Engineer: What is the target?

Analyst: The alpha subunit of prefoldin, a chaperone, from the archaeal family Methanosarcinaceae. The site is mostly helical, with a short stretch of strand alongside.

Engineer: The target sequence is: MAEVSEEIRNLAARHQEFQRQAEALRQEMSMVQASIASCDQAIATINELKAASEAGRAAETMVPVGFGSYVYAEVKNPDKVVVNLGAGFSAEETAEAAVETLNRRKEQLTKILEQMNASLTKIAQGMQALETEAAKIQPGQA

The starting nanobody is: DVQLQESGGGLVQAGGSLRLSCAASGSIFDLNVVGWWRQAPGKEREFVARIILPEYIRLADSVKGRFTISIDSAENTLALQMNRLKPEDTAVYYCFAFQGELYWGQGTQVTVSS

Predicted starting complex, target first:
């Protein structure tokens, strides 16, 4: 085979491309995971404020005002929540409905994360297949 | 299998604007995630903006307030409006999509001169 070194270079280039895709995909997964954690934090905060109000305690929180500064605030109506629906839209919902909306969003993000993890597995299989093909061309050197 | 093609790159002076477009081979609304990454010379590819369809938009902190991501449903394209461009925005900009697998365009060069 007159072009063995070109074939090896082509396999290495494809392997490097899989590595770049896996790195990008891991970074996207990290961002999706952070979005899931943000949903969980919002749910926890809504539930804590509602529980405090139902127990007759002040529903207090700290409100950011910029430059790392904040003020203490009492939430007058913790059953009124403005939920970001995306694409520039928000809706006012009850606390219960807001938690349901946030849970649906978390489920959507979790499904995407599962698909991304499955895609990483396919990339790993593709890289292994290229390594196997390279070994056939250069036996004794993996 | 999703095919993506970027357009709209070029040379622009600092403070200027460019609009990138990305055409998809199928309906863009059938994708789970669409967005933009960029790669400056000698650096790793970095996130710029994404939409988790239909509604969740996220931008990198370095481009918030300057860049806007949107979908043009009539043209079936993803757009990135880039305003107040800086020399550090110089990079190859890649359209990406995730639908079971990660798909990339070939990239379009954006060069911002001082």

Analyst: Numbering runs sequentially along each chain, with no antibody scheme. All structures and binding effects here are computed, not measured. Every swap is in the nanobody and is judged against the parent, the best design so far.

Engineer: In CDR2, Arg50 lies against target Met31, while CDR3's Glu101 grazes target Ser119. Is R50Y+E101H expected to enhance or reduce affinity?

Analyst: Expected to reduce it greatly. No reliable binding arrangement emerges. Tyrosine may fit poorly where flexible, charged arginine sits, but the swaps can't be separated.

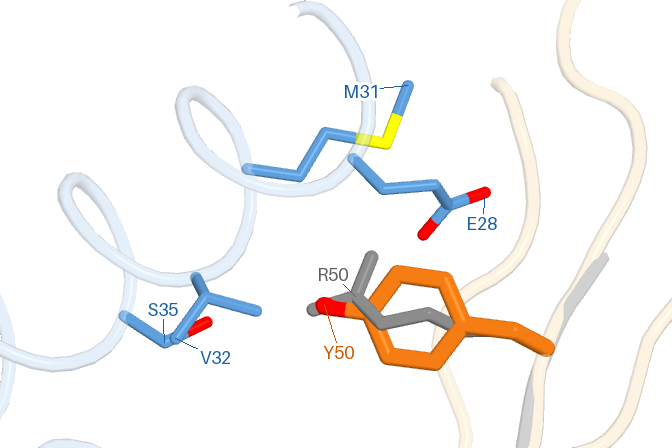
R50Y overlaid on the parent's pose near target Glu28 and Met31, with the old side chain gray, the new one orange and target residues blue. Throughout, dashed lines are the polar contacts of just the one model drawn; the description keeps to bonds found in a majority of the models.

Engineer: Tyr56 rests on target Ser35 and Arg105, and Gly100 skims target Gln115 and Ser119. What happens with Y56M+G100I?

Analyst: Predicted binding stays about level. Met56 meets target Leu109, and Ile100 remains peripheral. Nanobody Asn32, Arg50 and Arg58 gain contacts while Trp37 and Phe96 lose target Glu28, so the changes may cancel.

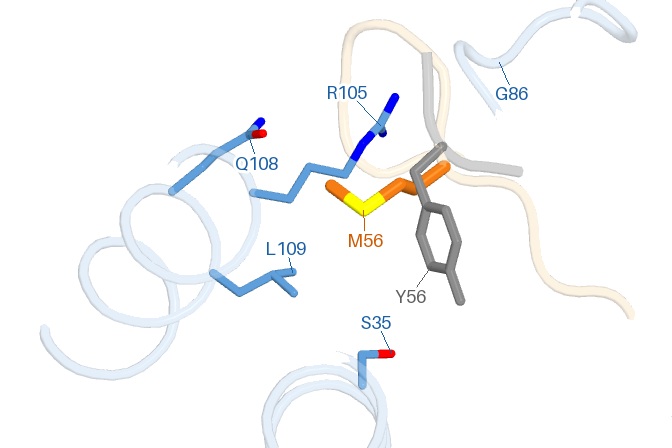
Y56M near target Ser35, Arg105 and Leu109.

Engineer: CDR1's Asn32 brushes target Ile112 and Gln115. Glu55 lies on target Gly86, with a backbone hydrogen bond to Ala87. Could N32D+E55W weaken the interaction?

Analyst: Unlikely; it is predicted to strengthen it, and this becomes the parent. Asp32 settles against Ile112. Trp55 lies on target Arg105 and hydrogen-bonds to Gln108, while nanobody Trp104 gains a hydrogen bond to target Gln21. A broad indole ring suits arginine's flat, charged end, though either swap could supply the gain.

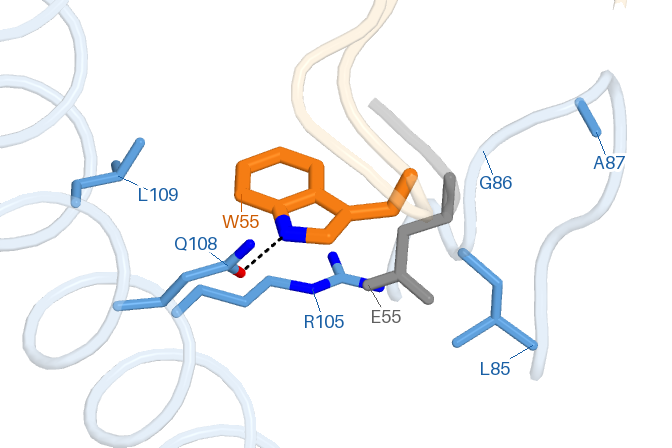
E55W beside target Gly86, Arg105 and Gln108.

Engineer: Asp32 now sits on target Ile112, and Gly100 still skims Gln115 and Ser119. Should D32F+G100A raise or lower affinity?

Analyst: It is expected to lower it, so the parent stays. Phe32 covers both Ile112 and Gln115, and Ala100 makes only glancing contact. The contacts don't explain the loss; touching more of the target is no guarantee of improvement.

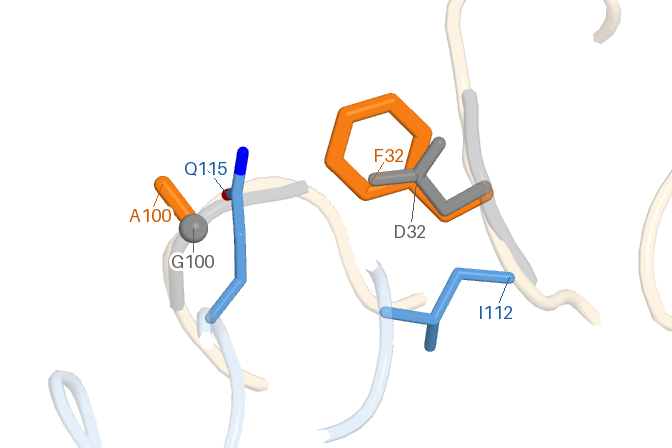
D32F+G100A with target Ile112 and Gln115.

Engineer: Arg50 forms a salt bridge with target Glu28, Ile52 presses on target Leu109, and Ile57 grazes target Ala87. What does R50K+I52L+I57F do?

Analyst: Predicted binding drops sharply. Lys50 keeps the bridge and Phe57 lies on target Gly86 and Ala87, but Leu52 makes only loose contacts. Nanobody Leu53 loses its backbone hydrogen bond to target Gln108, and Tyr56 leaves Ser35. CDR2 may be shifting toward the strand at the expense of the helices.

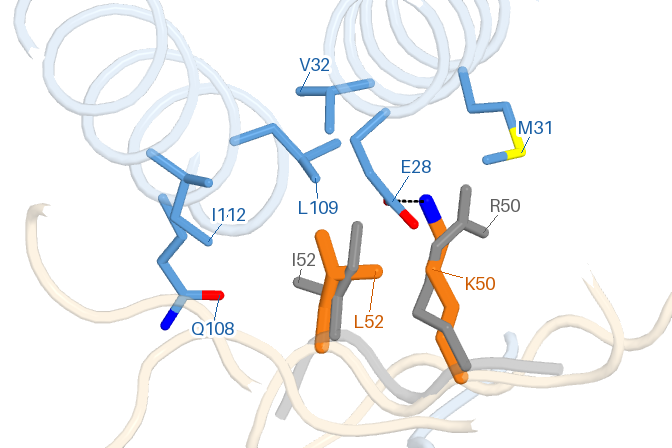
R50K+I52L near target Glu28, Leu109 and Ile112.

Engineer: Leu102 nestles against target Ala24 and Leu25, with Gly100 at the rim near Gln115. Could G100L+L102R weaken binding?

Analyst: Yes, it likely weakens it severely, and the complex can't be modelled reliably. Since similarly sized isoleucine is tolerated at 100, the likelier problem is arginine's charge on a nonpolar patch.

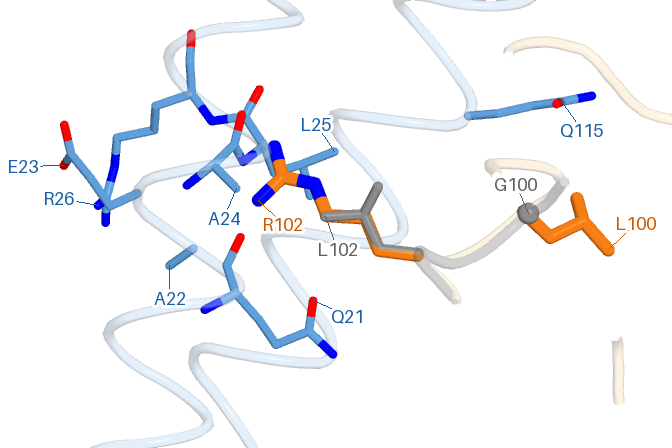
G100L+L102R overlaid on the parent's pose near target Ala24, Leu25 and Gln115.

Engineer: Trp55 engages target Arg105 and Gln108, and Leu102 covers Ala24 and Leu25. Is W55E+L102F expected to help or hurt?

Analyst: Expected to hurt badly, leaving no dependable placement. The starting design binds with Glu55 in the model, so reversion alone seems insufficient. Phenylalanine may be too bulky at 102.

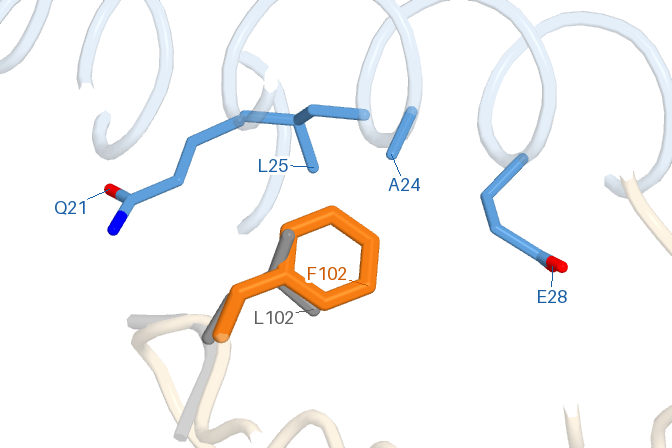
L102F near target Gln21, Ala24 and Leu25.

Engineer: Tyr56 lies on target Ser35 and hydrogen-bonds to it, while Arg58 leans on target Met31. What happens with Y56R+R58F?

Analyst: Predicted binding falls steeply, with no trustworthy arrangement. Arg56 would bring positive charge near target Arg105, a possible repulsion, though Phe58 could also be responsible.

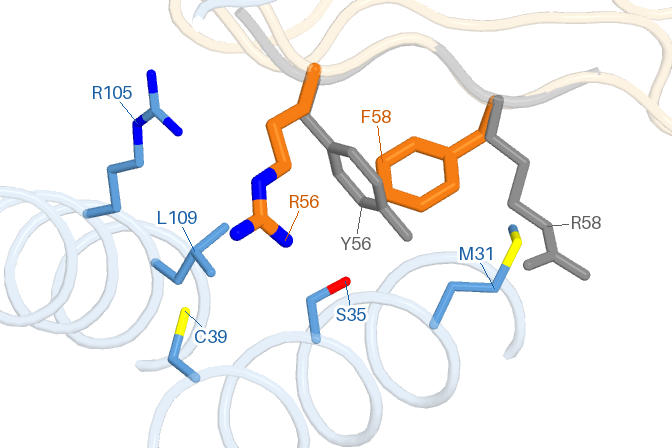
Y56R+R58F overlaid on the parent's pose near target Met31, Ser35 and Arg105.

Engineer: Phe98 spans target Leu25, Gln115, Met116 and Ser119, and Tyr56 holds Ser35. Could Y56F+F98L weaken the interaction?

Analyst: Yes, a large loss is predicted, and the nanobody's position becomes uncertain. Methionine at 56 also lacks the hydroxyl and is tolerated, which points toward 98. Leucine may be too small to bridge the helices there.

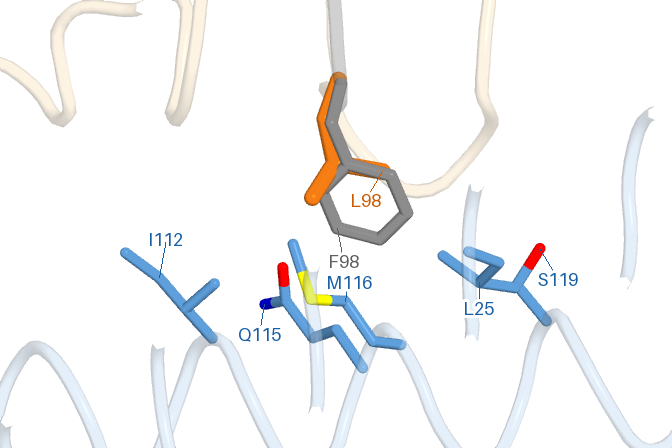
F98L overlaid on the parent's pose near target Leu25, Gln115 and Met116.

Engineer: Trp55 contacts target Arg105 and Gln108, and Arg58 contacts Met31. Would W55R+R58T enhance or reduce affinity?

Analyst: It is expected to reduce it heavily; no convincing complex forms. Arginine facing target Arg105 is a plausible cause, although Thr58 isn't tested separately.

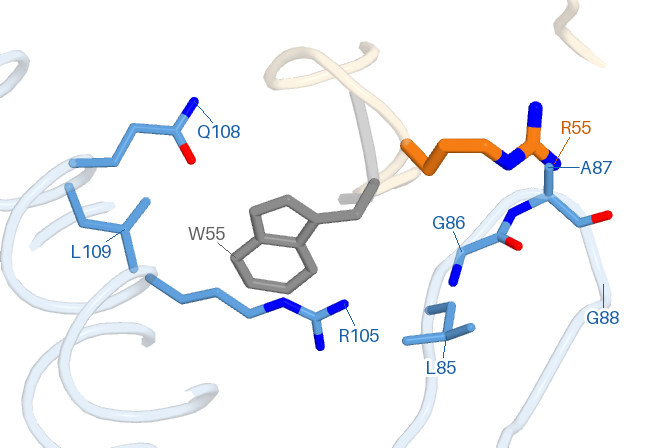
W55R overlaid on the parent's pose near target Gly86, Arg105 and Gln108.

Engineer: Pro54 grazes target Gln108, Tyr56 hydrogen-bonds to Ser35, and Gly100 skims Gln115 and Ser119. What does P54A+Y56L+G100D do?

Analyst: Predicted binding increases, making this the parent. All the new side chains touch lightly: Ala54 at target Ala87, Leu56 at Ser35, and Asp100 at Gln115 and Ser119. Nanobody Leu53 trades its backbone hydrogen bond for packing on target Gln108 and Ile112. Perhaps the loop seats better, despite nanobody Phe47 leaving target Met31 and Glu44 nearing the like-charged target Glu23.

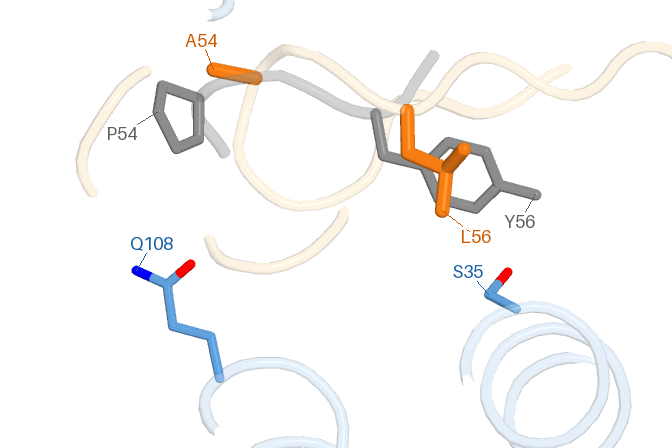
P54A+Y56L near target Ser35 and Gln108.

Engineer: Arg50 pairs with target Glu28 and rests on Met31, while Leu53 covers target Gln108, Leu109 and Ile112. Could R50Y+L53P weaken binding?

Analyst: Yes, it likely weakens it drastically, with no credible bound arrangement. Tyrosine forfeits the salt bridge, and proline shortens the side chain and constrains the backbone. Both designs with Tyr50 fare poorly, though neither isolates it.

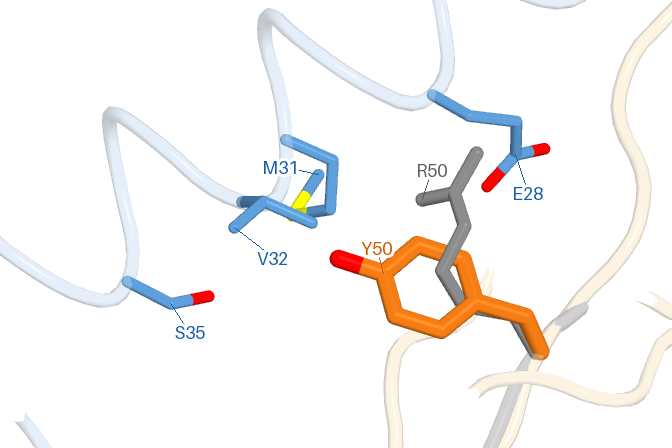
R50Y overlaid on the parent's pose near target Glu28, Met31 and Val32.

Engineer: Phe96 lies against target Glu28, and Leu102 against Ala24 and Leu25. Is F96L+L102I expected to enhance or reduce affinity?

Analyst: Expected to do neither, so the parent stays. Ile102 keeps the same partners, consistent with a patch that suits medium aliphatic side chains. Leu96 only brushes Glu28, perhaps offset by a new backbone hydrogen bond from nanobody Asp100 to target Ser119 and by Glu44 leaving target Glu23.

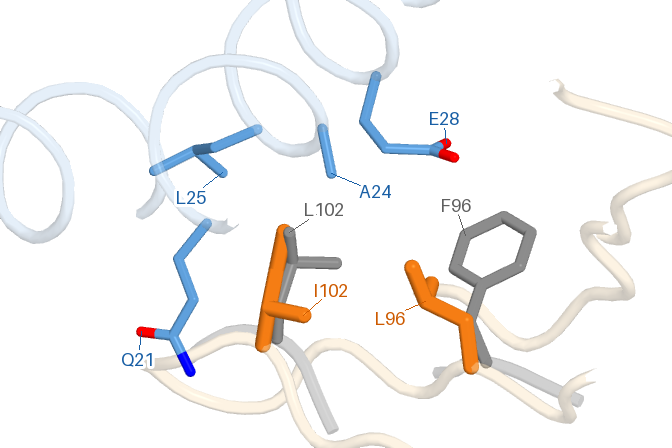
F96L+L102I near target Ala24, Leu25 and Glu28.

Engineer: Val33 lightly touches target Glu28, Ile112 and Met116, and Arg58 rests on Met31. What happens with V33I+R58S?

Analyst: Predicted binding increases, and this becomes the parent. Ile33 also just reaches target Val32, while Ser58 largely withdraws from Met31. Nanobody Phe98 loses target Ser119, and Glu44 moves away from target Glu23. The extra carbon at 33 may fill space between the helices, but these light contacts don't settle the cause.

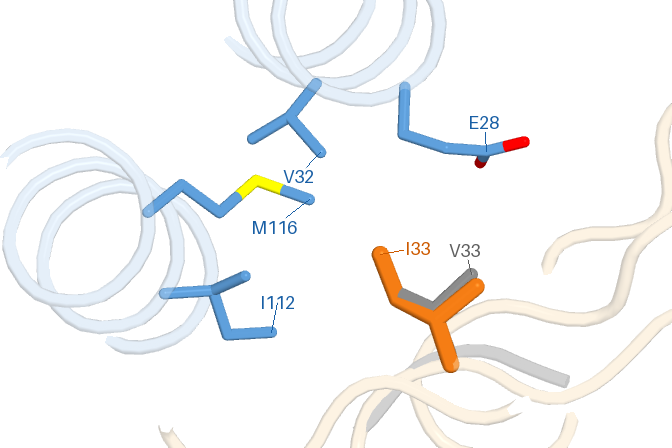
V33I among target Glu28, Val32, Ile112 and Met116.

Engineer: Ile33 grazes target Glu28, Val32, Ile112 and Met116. Leu53 covers target Gln108, Leu109 and Ile112, and Phe98 covers Leu25, Ile112, Gln115 and Met116. Could I33Y+L53F+F98A weaken the interaction?

Analyst: Yes, it likely weakens it a great deal. Tyr33 packs against Ile112 and Met116 and hydrogen-bonds to Glu28, but nanobody Trp37 and Phe96 lose that glutamate. Phe53 misses Leu109, and Ala98 has no lasting contact. Removing the ring at 98 probably costs much, and Tyr33 may displace Glu28's other partners.

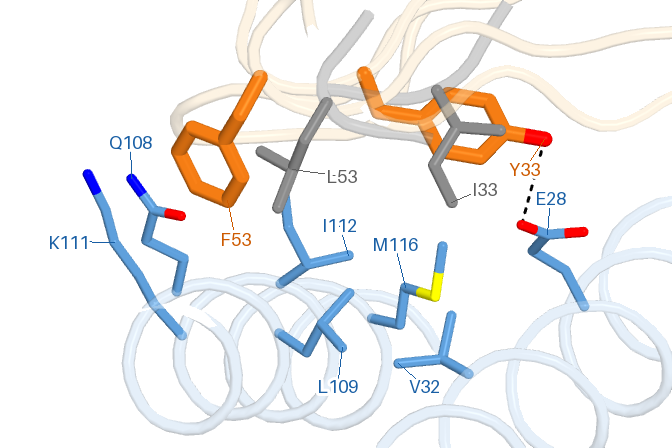
I33Y+L53F near target Glu28, Gln108, Ile112 and Met116.

Engineer: Ile52 loosely touches target Met31, Val32, Leu109 and Ile112, while Trp55 lies on Gly86 and Arg105. Should I52T+W55Q raise or lower affinity?

Analyst: It is expected to lower it sharply, with no well-defined complex. Threonine puts a hydroxyl among nonpolar neighbours, and glutamine offers Arg105 neither a ring nor a negative charge. Either could matter.

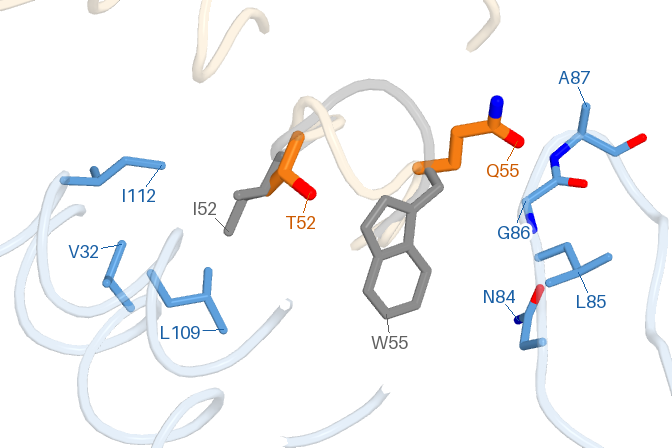
I52T+W55Q overlaid on the parent's pose near target Val32, Gly86 and Leu109.

Engineer: With Trp55 on target Gly86 and Arg105, and Asp100 skimming Gln115 and Ser119, what does W55D+D100E do?

Analyst: Predicted binding barely moves, so the parent stays. Asp55 keeps Gly86 and forms a salt bridge with Arg105, while Glu100 remains peripheral. Charge pairing apparently can stand in for the ring's packing.

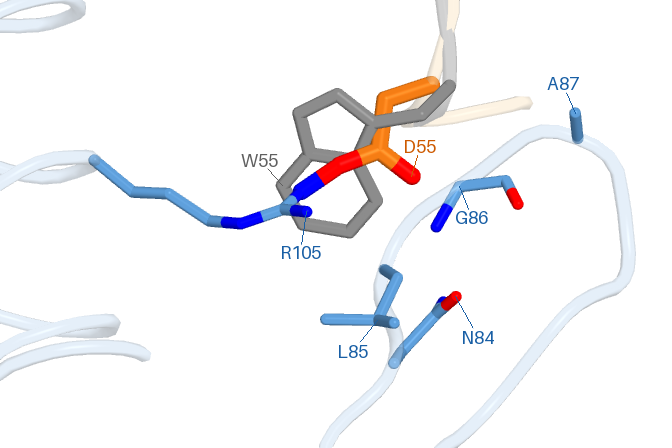
W55D beside target Gly86 and Arg105.

Engineer: Which design comes out best overall?

Analyst: The one carrying N32D+V33I+P54A+E55W+Y56L+R58S+G100D. It has a confidently modelled interface and is predicted to bind far better than the start. Its sequence is: DVQLQESGGGLVQAGGSLRLSCAASGSIFDLDIVGWWRQAPGKEREFVARIILAWLISLADSVKGRFTISIDSAENTLALQMNRLKPEDTAVYYCFAFQDELYWGQGTQVTVSS

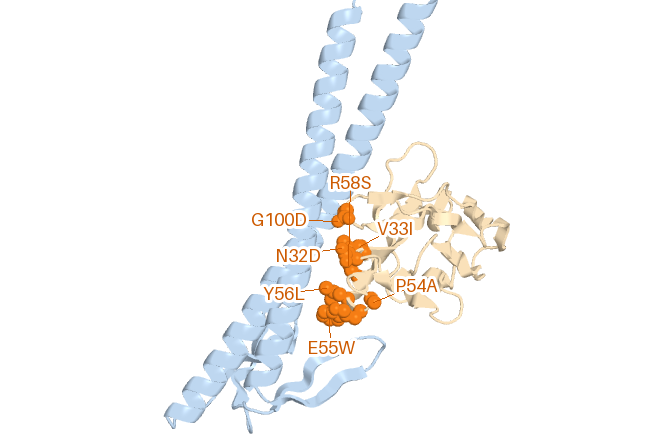
The final complex, with the target pale blue, the nanobody pale orange and side chains that differ from the start as orange spheres.

Engineer: What does this target want from a binder?

Analyst: The predictions favor nonpolar coverage of the helices, with well-placed polar partners. On the nanobody, that means Phe98 across target Leu25, Ile112, Gln115 and Met116, Leu53 over Leu109 and Ile112, and leucine or isoleucine at 102 on Ala24 and Leu25. Target Glu28 takes a salt bridge from Arg50 and a hydrogen bond from framework Trp37, while Trp104 hydrogen-bonds to target Gln21. Facing target Arg105, position 55 suits tryptophan or aspartate. Isoleucine is favored at 33 and 52, and aspartate at 32, while position 100 accepts varied side chains.

The predictions argue against shrinking Phe98, replacing Arg50, placing arginine at 55 or 56, or putting charge or a ring at 102. Because the swaps come in groups, each of these preferences is an inference.